# Reading the interface between a minibinder and a HAD family hydrolase

How does a small helical protein hold on to a surface where greasy side chains lie among charges and exposed backbone? It has to cover the nonpolar parts while giving partners to the polar groups it takes out of water. That is the problem posed by this site on a HAD family hydrolase from a Lachnospiraceae bacterium.

Target sequence: MEIIRLAFFDVDGVLSAPEYRDQGEAVIGFTEEGWQHWCEEEEEAGYRYCKPLPPVRTFAEARKKDGSRLFVLTATAGELETRAKVVFVREHYPNLFEAVIPVSHENQKVAVIRRMAKENGIPLTQCMLVEDTLSTLLKAHDAGICAVHVSNIFAGNVSG

Starting binder, 92 residues: MRLTTEEIKDILEEAYRTNSNTPFAKFDFSSIDLESISSDEQLDEFAKRLYRLLLSKWVRNGPNYDDRLIYRDFSAIREVIQLLADKLEEDR

The predicted pose of the binder on its target:
């Protein structure tokens, strides 16, 4: 694996372990309509019950120590979800990520990485995507991006 | 991929069954319709939900993020996730 110059991290399942409350009861997810209601009601506090993942923080810190620039790359349904994710990342991962980059769908993630790599004169083999969505990781791998499923971080396997 | 859809379902059900003594015991495994997984998108979504259920279980065990009790579950699920990834790649 080459040296990684740009590293991109998802939020849900990667930086954030999902947890939410519905009428006082713990839930781990919503329907699309329920999620929209949650984001509207909670606004920037939509991730307040979600927990950071210390092994992922350690992994990201190691990438930054090795010289990587770090970004959050996350699919959101709109501005409210994006703001809630920004608040969560800033609270739990301070001074680690340069930006939170929202996309409207997972299938846009590789295109964003390709554009940023081109803008910085960086080959895709020096870009990394950390994800829990298998089809997105497969597309990233096909493009030459170092694709890391987050579960490998928990197993102590950091190769990509 | 050498594994059939039925074999993948058996592995997933066994992984959930071995974890049924957690606070998530109220999750009804019969509410997960494994036989309705008929597209790559449904398989991808199922793998993601399975992993996120394990994350929620791990977080709710509190300050034991590094607890070896959970590591077994992650190792088992990682193997299943790899098999699902191989299935998706085969179908491309």
């Amino acid at each position: 694996m080459e040296i990684i110059r740009l590293a991109f991290f998802d939020v849900d399942g990667v930086l954030s372990a999902p947890e939410y409350r519905d009428q006082g009861e713990a839930v781990i997810g919503f329907t699309e309509e329920g999620w929209q209601h949650w984001c509207e009601e909670e606004e920037e506090a939509g991730y307040r019950y979600c927990k950071p993942l210390p092994p992922v923080r350690t992994f990201a810190e190691a990438r930054k120590k090795d010289g990587s620039r770090l970004f959050v790359l996350t699919a959101t349904a709109g501005e409210l979800e994006t703001r809630a994710k920004v608040v969560f990342v800033r609270e739990h991962y301070p001074n680690l990520f340069e930006a939170v980059i929202p996309v409207s769908h997972e299938n846009q993630k590789v295109a964003v990485i390709r554009r940023m790599a081109k803008e910085n004169g960086i080959p895709l083999t020096q870009c990394m995507l950390v994800e829990d969505t298998l089809s997105t990781l497969l597309k990233a791998h096909d493009a030459g991006i170092c694709a890391v499923h987050v579960s490998n971080i928990f197993a102590g396997n950091v190769s990509g | 991929m050498r594994l059939t859809t039925e074999e993948i379902k058996d592995i997933l059900e066994e992984a959930y069954r071995t974890n049924s003594n957690t606070p998530f015991a109220k999750f009804d495994f019969s509410s997960i319709d494994l036989e309705s997984i008929s597209s790559d998108e449904q398989l991808d979504e199922f793998a993601k939900r399975l992993y996120r259920l394990l994350l929620s279980k791990w977080v709710r065990n509190g300050p034991n993020y590094d607890d070896r009790l959970i590591y077994r579950d992650f190792s088992a699920i990682r193997e299943v996730i790899q098999l699902l990834a191989d299935k998706l790649e085969e179908d491309r």

All structures and binding effects here come from computer prediction, not laboratory measurement.

The binder meets the target mainly through its second and third helices and the loop between them. Each candidate carries one or more swaps in the binder and is compared with the parent, the best design up to that point.

## L84I

L84I is predicted to bind about as well as the parent. The binder's L84, in helix 3, only grazes target L134, and isoleucine makes no consistent contact. Binder R78 also loses its packing against target S151. Position 84 appears peripheral enough to accept either isomer. The parent stays.

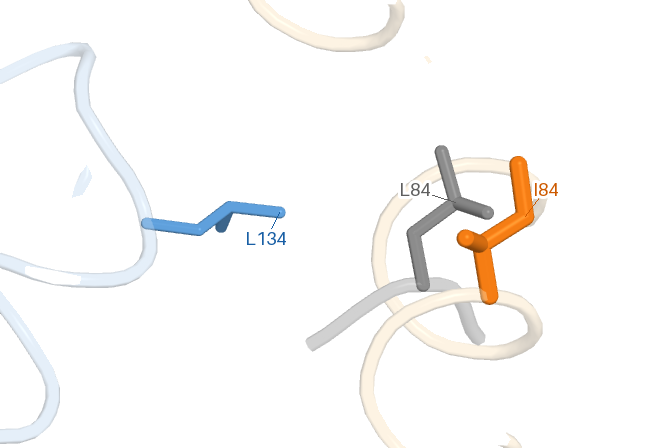
L84I near target L134, with the old side chain gray, the new one orange and target residues blue, as in every close-up. These views use one predicted model apiece and draw its polar contacts as dashes; a bond that most other predictions lack is treated as absent in the text.

## L53K

All told, the L53K candidate is expected to bind more weakly. The binder's L53, in helix 2, rests against target I28, a simple hydrophobic pairing. Lysine gives no reliable model of the complex, so its contacts cannot be read, but a charged tip plausibly makes a poor neighbor for isoleucine. Leucine is retained.

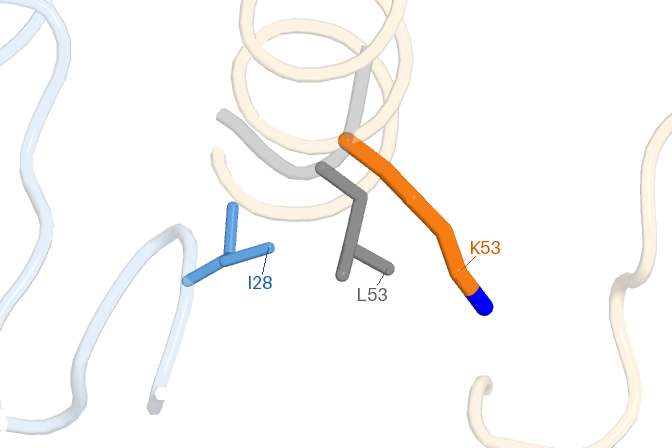
The binder's L53K swap beside target I28.

## Y51E/R78T

Together, Y51E and R78T push predicted binding downward. Binder Y51, in helix 2, hydrogen-bonds to the backbone of target G13 and packs against G13, D132, V150 and F154. Binder R78, in helix 3, lies against target S151, N152 and A155.

The candidate cannot be placed with confidence. Both replacements are smaller, and glutamate could bring negative charge near target D132, but the loss cannot be assigned to either swap alone. Neither is kept.

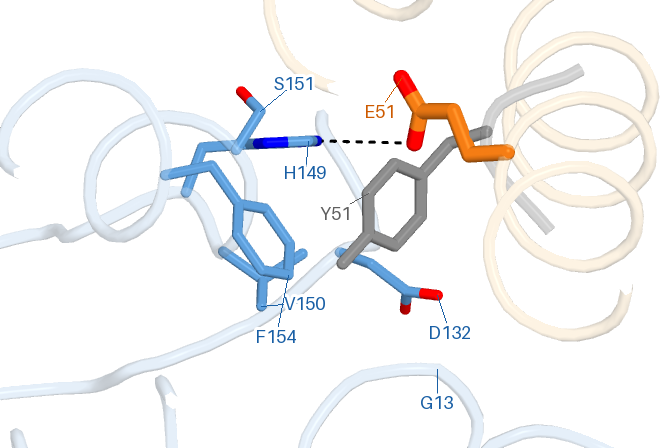
Y51E with target G13, D132, V150 and F154.

## S56L

Next to the parent, S56L binds equally well in the model. The binder's S56, in helix 2, just brushes target P18 and I28, while the longer leucine packs against target E19 and I28. Added contact brings no evident benefit in this setting, and the parent is unchanged.

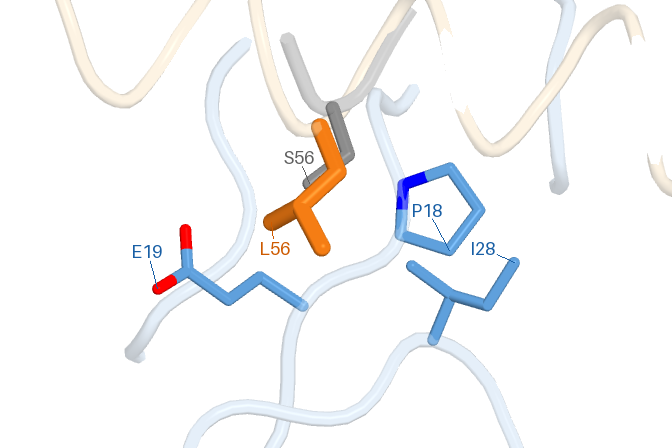
S56L with target P18, E19 and I28.

## L55Q

For L55Q, the predicted outcome is a loss of affinity. Binder L55 sits in helix 2 against the target's G13, A17, L53 and F154, a largely nonpolar group. No dependable arrangement emerges with glutamine. Its amide would probably give up water without finding good hydrogen-bond partners here, and the swap is dropped.

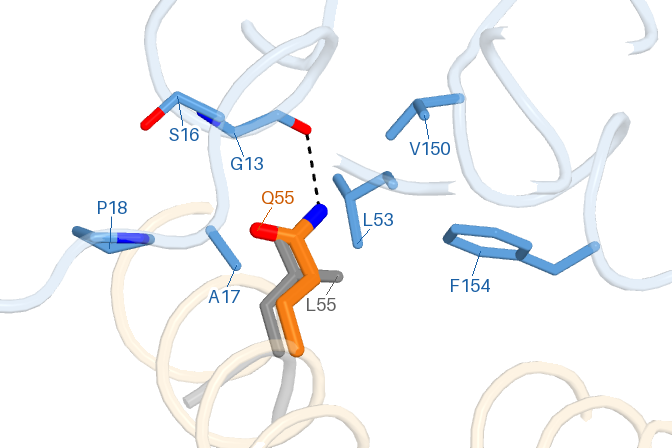
L55Q among the target's G13, A17, L53 and F154.

## V59G

V59G is predicted to leave the binder about as able to bind as before. Binder V59, in helix 2, packs against target A17 and K51, whereas glycine hardly reaches K51.

The binder shifts on the target. Its S56 and R78 gain hydrogen bonds to the target's P18 backbone and S151, respectively, and its F74 meets S151. Meanwhile, binder D44 and Y51 lose their backbone bonds to target S135 and G13. These gains and losses may roughly cancel. Valine stays.

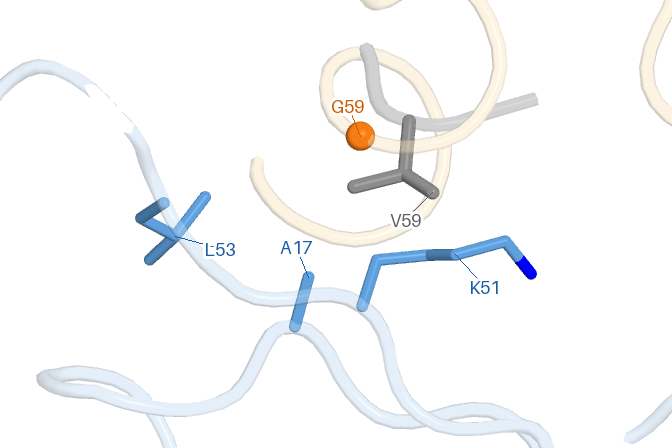
V59G near the target's A17, K51 and L53.

## Y51R

Compared with the parent, Y51R is computed to bind worse. Arginine might seem a good partner for target D132, yet the complex has no convincing model. Tyrosine offers both a hydrogen bond to the target's G13 backbone and a flat ring against V150 and F154, a combination that a flexible, charged chain probably cannot reproduce. This time the swap stands alone, so the loss traces to position 51. Tyrosine remains.

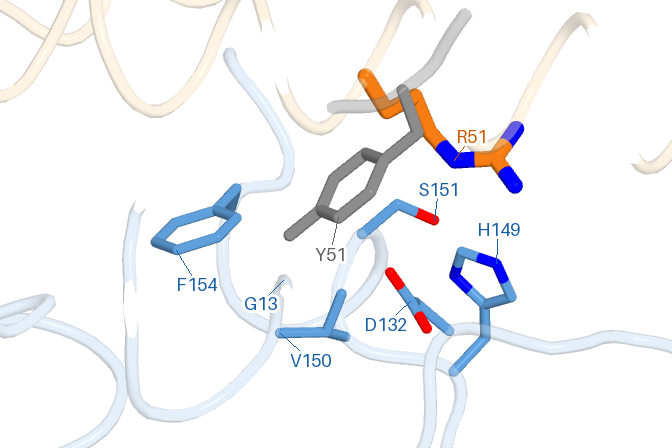
Y51R with target G13, D132, V150 and F154.

## R78M

Overall, R78M makes no appreciable difference to modelled binding. Methionine keeps the packing against target S151 and N152 but loses A155, and binder Y71 no longer packs against target F154. A long neutral chain seems able to stand in for arginine, suggesting that the charge is dispensable. The parent is kept.

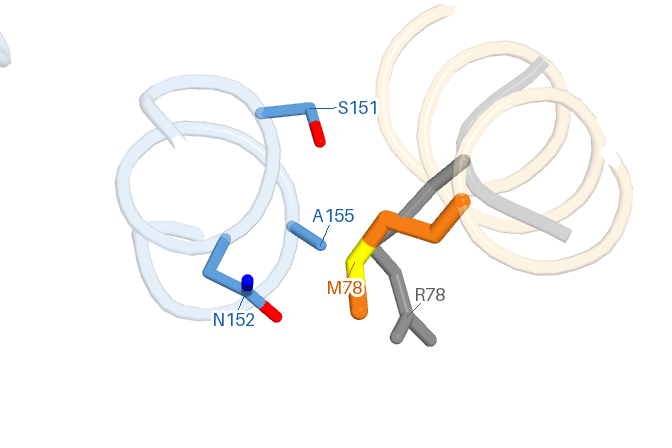
R78M beside target S151, N152 and A155.

## L55I/I81L

In effect, L55I/I81L leaves predicted binding where it was. Binder I55 still contacts the target's G13, A17 and L53, but loses F154. In helix 3, the binder's I81 packed against target H149, while L81 lightly touches L134, H149 and S151. Binder R60 gains contact with target I28.

Unlike glutamine, isoleucine keeps position 55 nonpolar, which may explain why it is tolerated. The two swaps could also offset each other. The pair is not adopted.

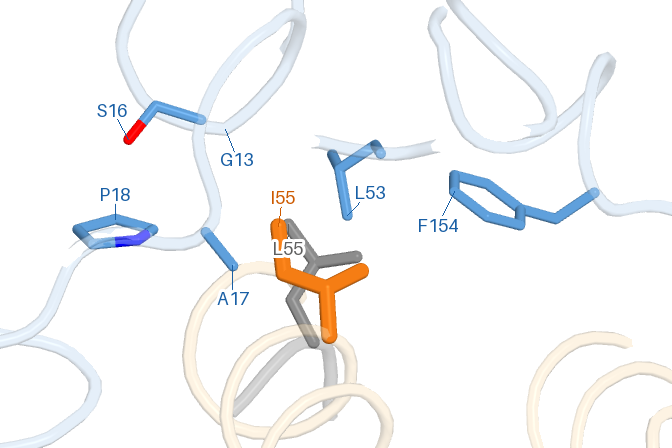
L55I among the target's G13, A17, L53 and F154.

## D44E/F74H

Against the parent, D44E/F74H is predicted to bind far worse. Binder D44, in helix 2, hydrogen-bonds to the backbone of target L134 and S135 and to the S135 side chain. Binder F74, in helix 3, packs against target F154.

The candidate's position on the target is too uncertain to interpret. Glutamate's extra carbon could misplace the carboxylate, and histidine makes an aromatic contact more polar. Either or both could be responsible, and both are discarded.

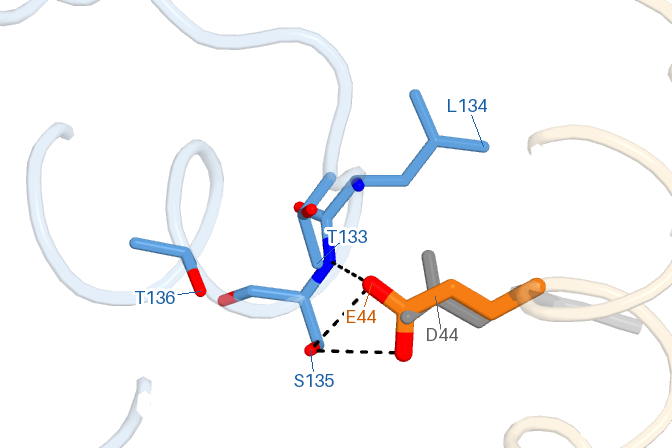
D44E beside target T133, L134 and S135.

## Y65W/Y71K

The prediction for Y65W/Y71K is a gain of affinity. In the binder's loop, Y65 packed against target P54 and hydrogen-bonded to the P52 backbone. Tryptophan gives up that bond but spreads across the target's L53, P54, P55 and F154. In helix 3, binder Y71 contacted target F154 and A155, with a hydrogen bond to the A155 backbone, and lysine keeps only the A155 packing. The salt bridge from binder R60 to target E19 also disappears.

Proline rings make good surfaces for an indole, so broader nonpolar coverage is a plausible explanation, although neither swap is tested alone. This candidate becomes the parent.

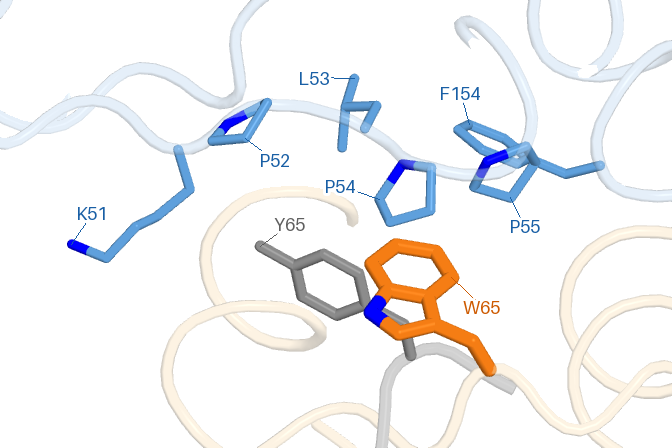
Y65W with the target's P52, L53, P54, P55 and F154.

## S56L with W65 and K71 present

S56L is expected to leave this parent better able to bind. Serine only skims target I28, whereas leucine packs against target A17, P18 and I28. Binder W65 loses its contact with the target's L53.

Earlier, the same swap was neutral and leucine lay against E19 and I28. Its more nonpolar surroundings here may account for the difference, a reminder that a swap's value can depend on the rest of the design. L56 is carried forward.

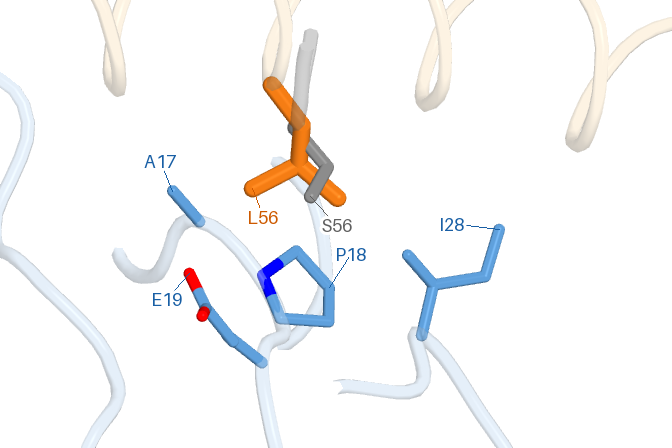
S56L with target A17, P18, E19 and I28.

## D44L

Relative to the parent, D44L is computed to bind far worse. Leucine packs against target L134 but cannot make aspartate's hydrogen bonds to L134 and S135. Among other changes, binder A47 loses target L134, binder Y51 loses target H149, and binder K48 gains target D132.

Backbone amides at the start of a helix need acceptors, and a short carboxylate suits that role. Hydrophobic contact apparently cannot pay for leaving them unsatisfied. Aspartate stays.

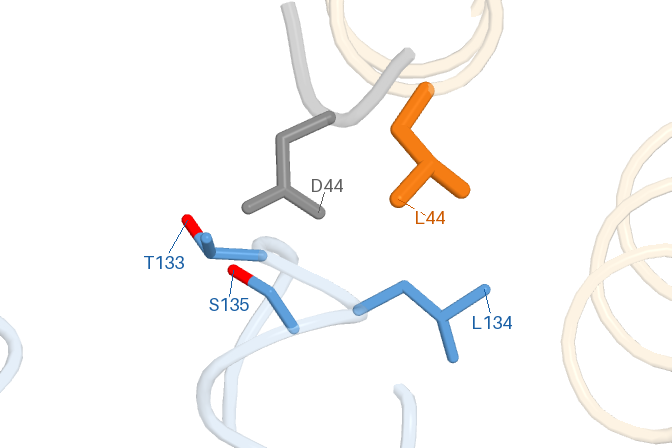
D44L beside target T133, L134 and S135.

## L56F

On balance, L56F is predicted to bind more weakly. Binder L56 contacts target A17, P18 and I28. Phenylalanine keeps I28 but trades the others for E19 and A26, while binder W65 regains the target's L53. The ring may be too bulky for the spot leucine occupies, so more hydrophobic surface is not automatically useful. Leucine is kept.

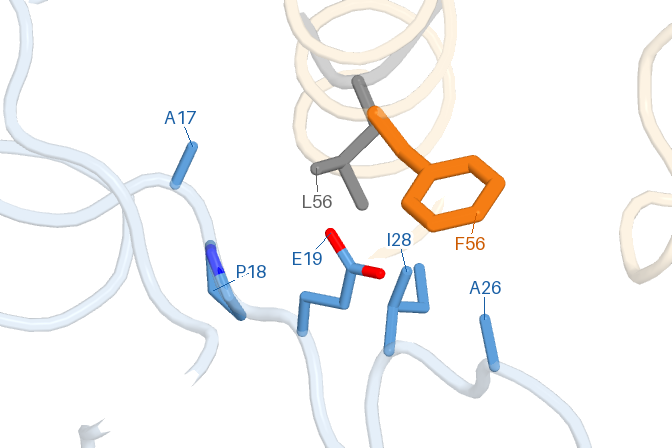
L56F with target A17, P18, E19, A26 and I28.

## I81L

I81L moves predicted binding upward. Binder I81 packs against target L134 and H149 in this parent, while leucine only brushes L134, H149 and S151. Binder R78 gains packing against target S151.

The contacts do not readily explain the gain, though leucine generally favors helices more than isoleucine does. The earlier neutral result involved both L55I and a different parent. This candidate is the new parent.

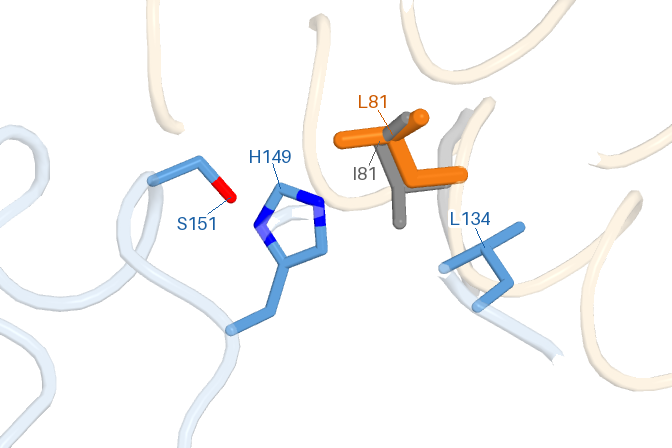
I81L near target L134, H149 and S151.

## L84I with L56, W65, K71 and L81 present

Beside the parent, L84I is modelled to bind about equally well. Isoleucine now packs against target L134, which leucine scarcely reaches. However, binder D44 loses packing against target T133, and the binder's L53 loses target I28. Position 84 again seems indifferent between these isomers, and the parent stays.

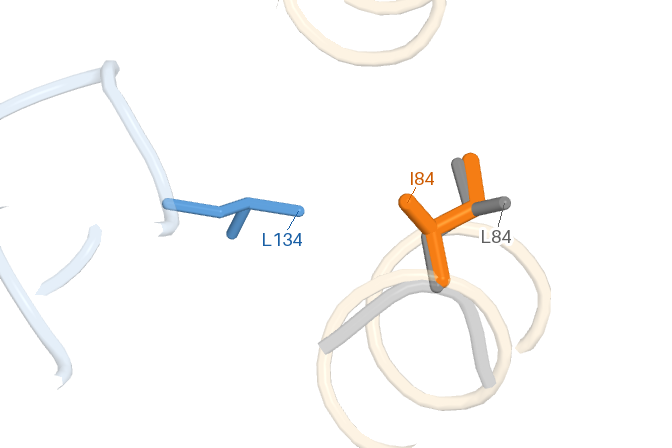
L84I beside target L134.

## The resulting design

The best design overall carries S56L/Y65W/Y71K/I81L and is predicted to bind far better than the starting binder, with a confidently modelled interface.

Final sequence: MRLTTEEIKDILEEAYRTNSNTPFAKFDFSSIDLESISSDEQLDEFAKRLYRLLLLKWVRNGPNWDDRLIKRDFSAIREVLQLLADKLEEDR

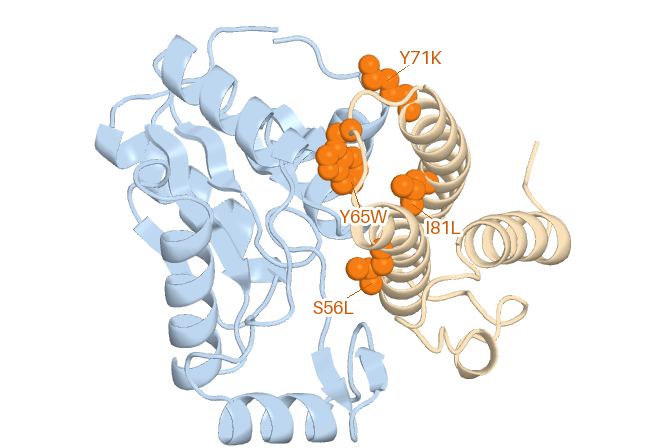
The whole final complex, with the target pale blue, the binder pale orange and side chains that differ from the start as orange spheres.

## What this target wants from a binder

The predictions favor a precise polar anchor with fitted nonpolar packing around it. On the binder, that means aspartate at 44 to bond with target L134 and S135, and tyrosine at 51 to reach the target's G13 backbone while covering V150 and F154. Binder positions 53, 55 and 56 suit leucine, facing the target's I28, A17 and neighboring nonpolar residues. Tryptophan at 65, over target P54, P55 and F154, is favored together with lysine at 71. Leucine is preferred at 81 in this background.

In the final model, binder R52 and R60 form salt bridges with target D132 and E19, F74 meets target F154, and A85 and L88 cover target L134, though none is tested alone. Binder positions 59, 78 and 84 tolerate the single swaps tried.

The predictions argue against leucine at 44, arginine at 51, lysine at 53, glutamine at 55 and phenylalanine at 56, as well as the pairs Y51E/R78T and D44E/F74H.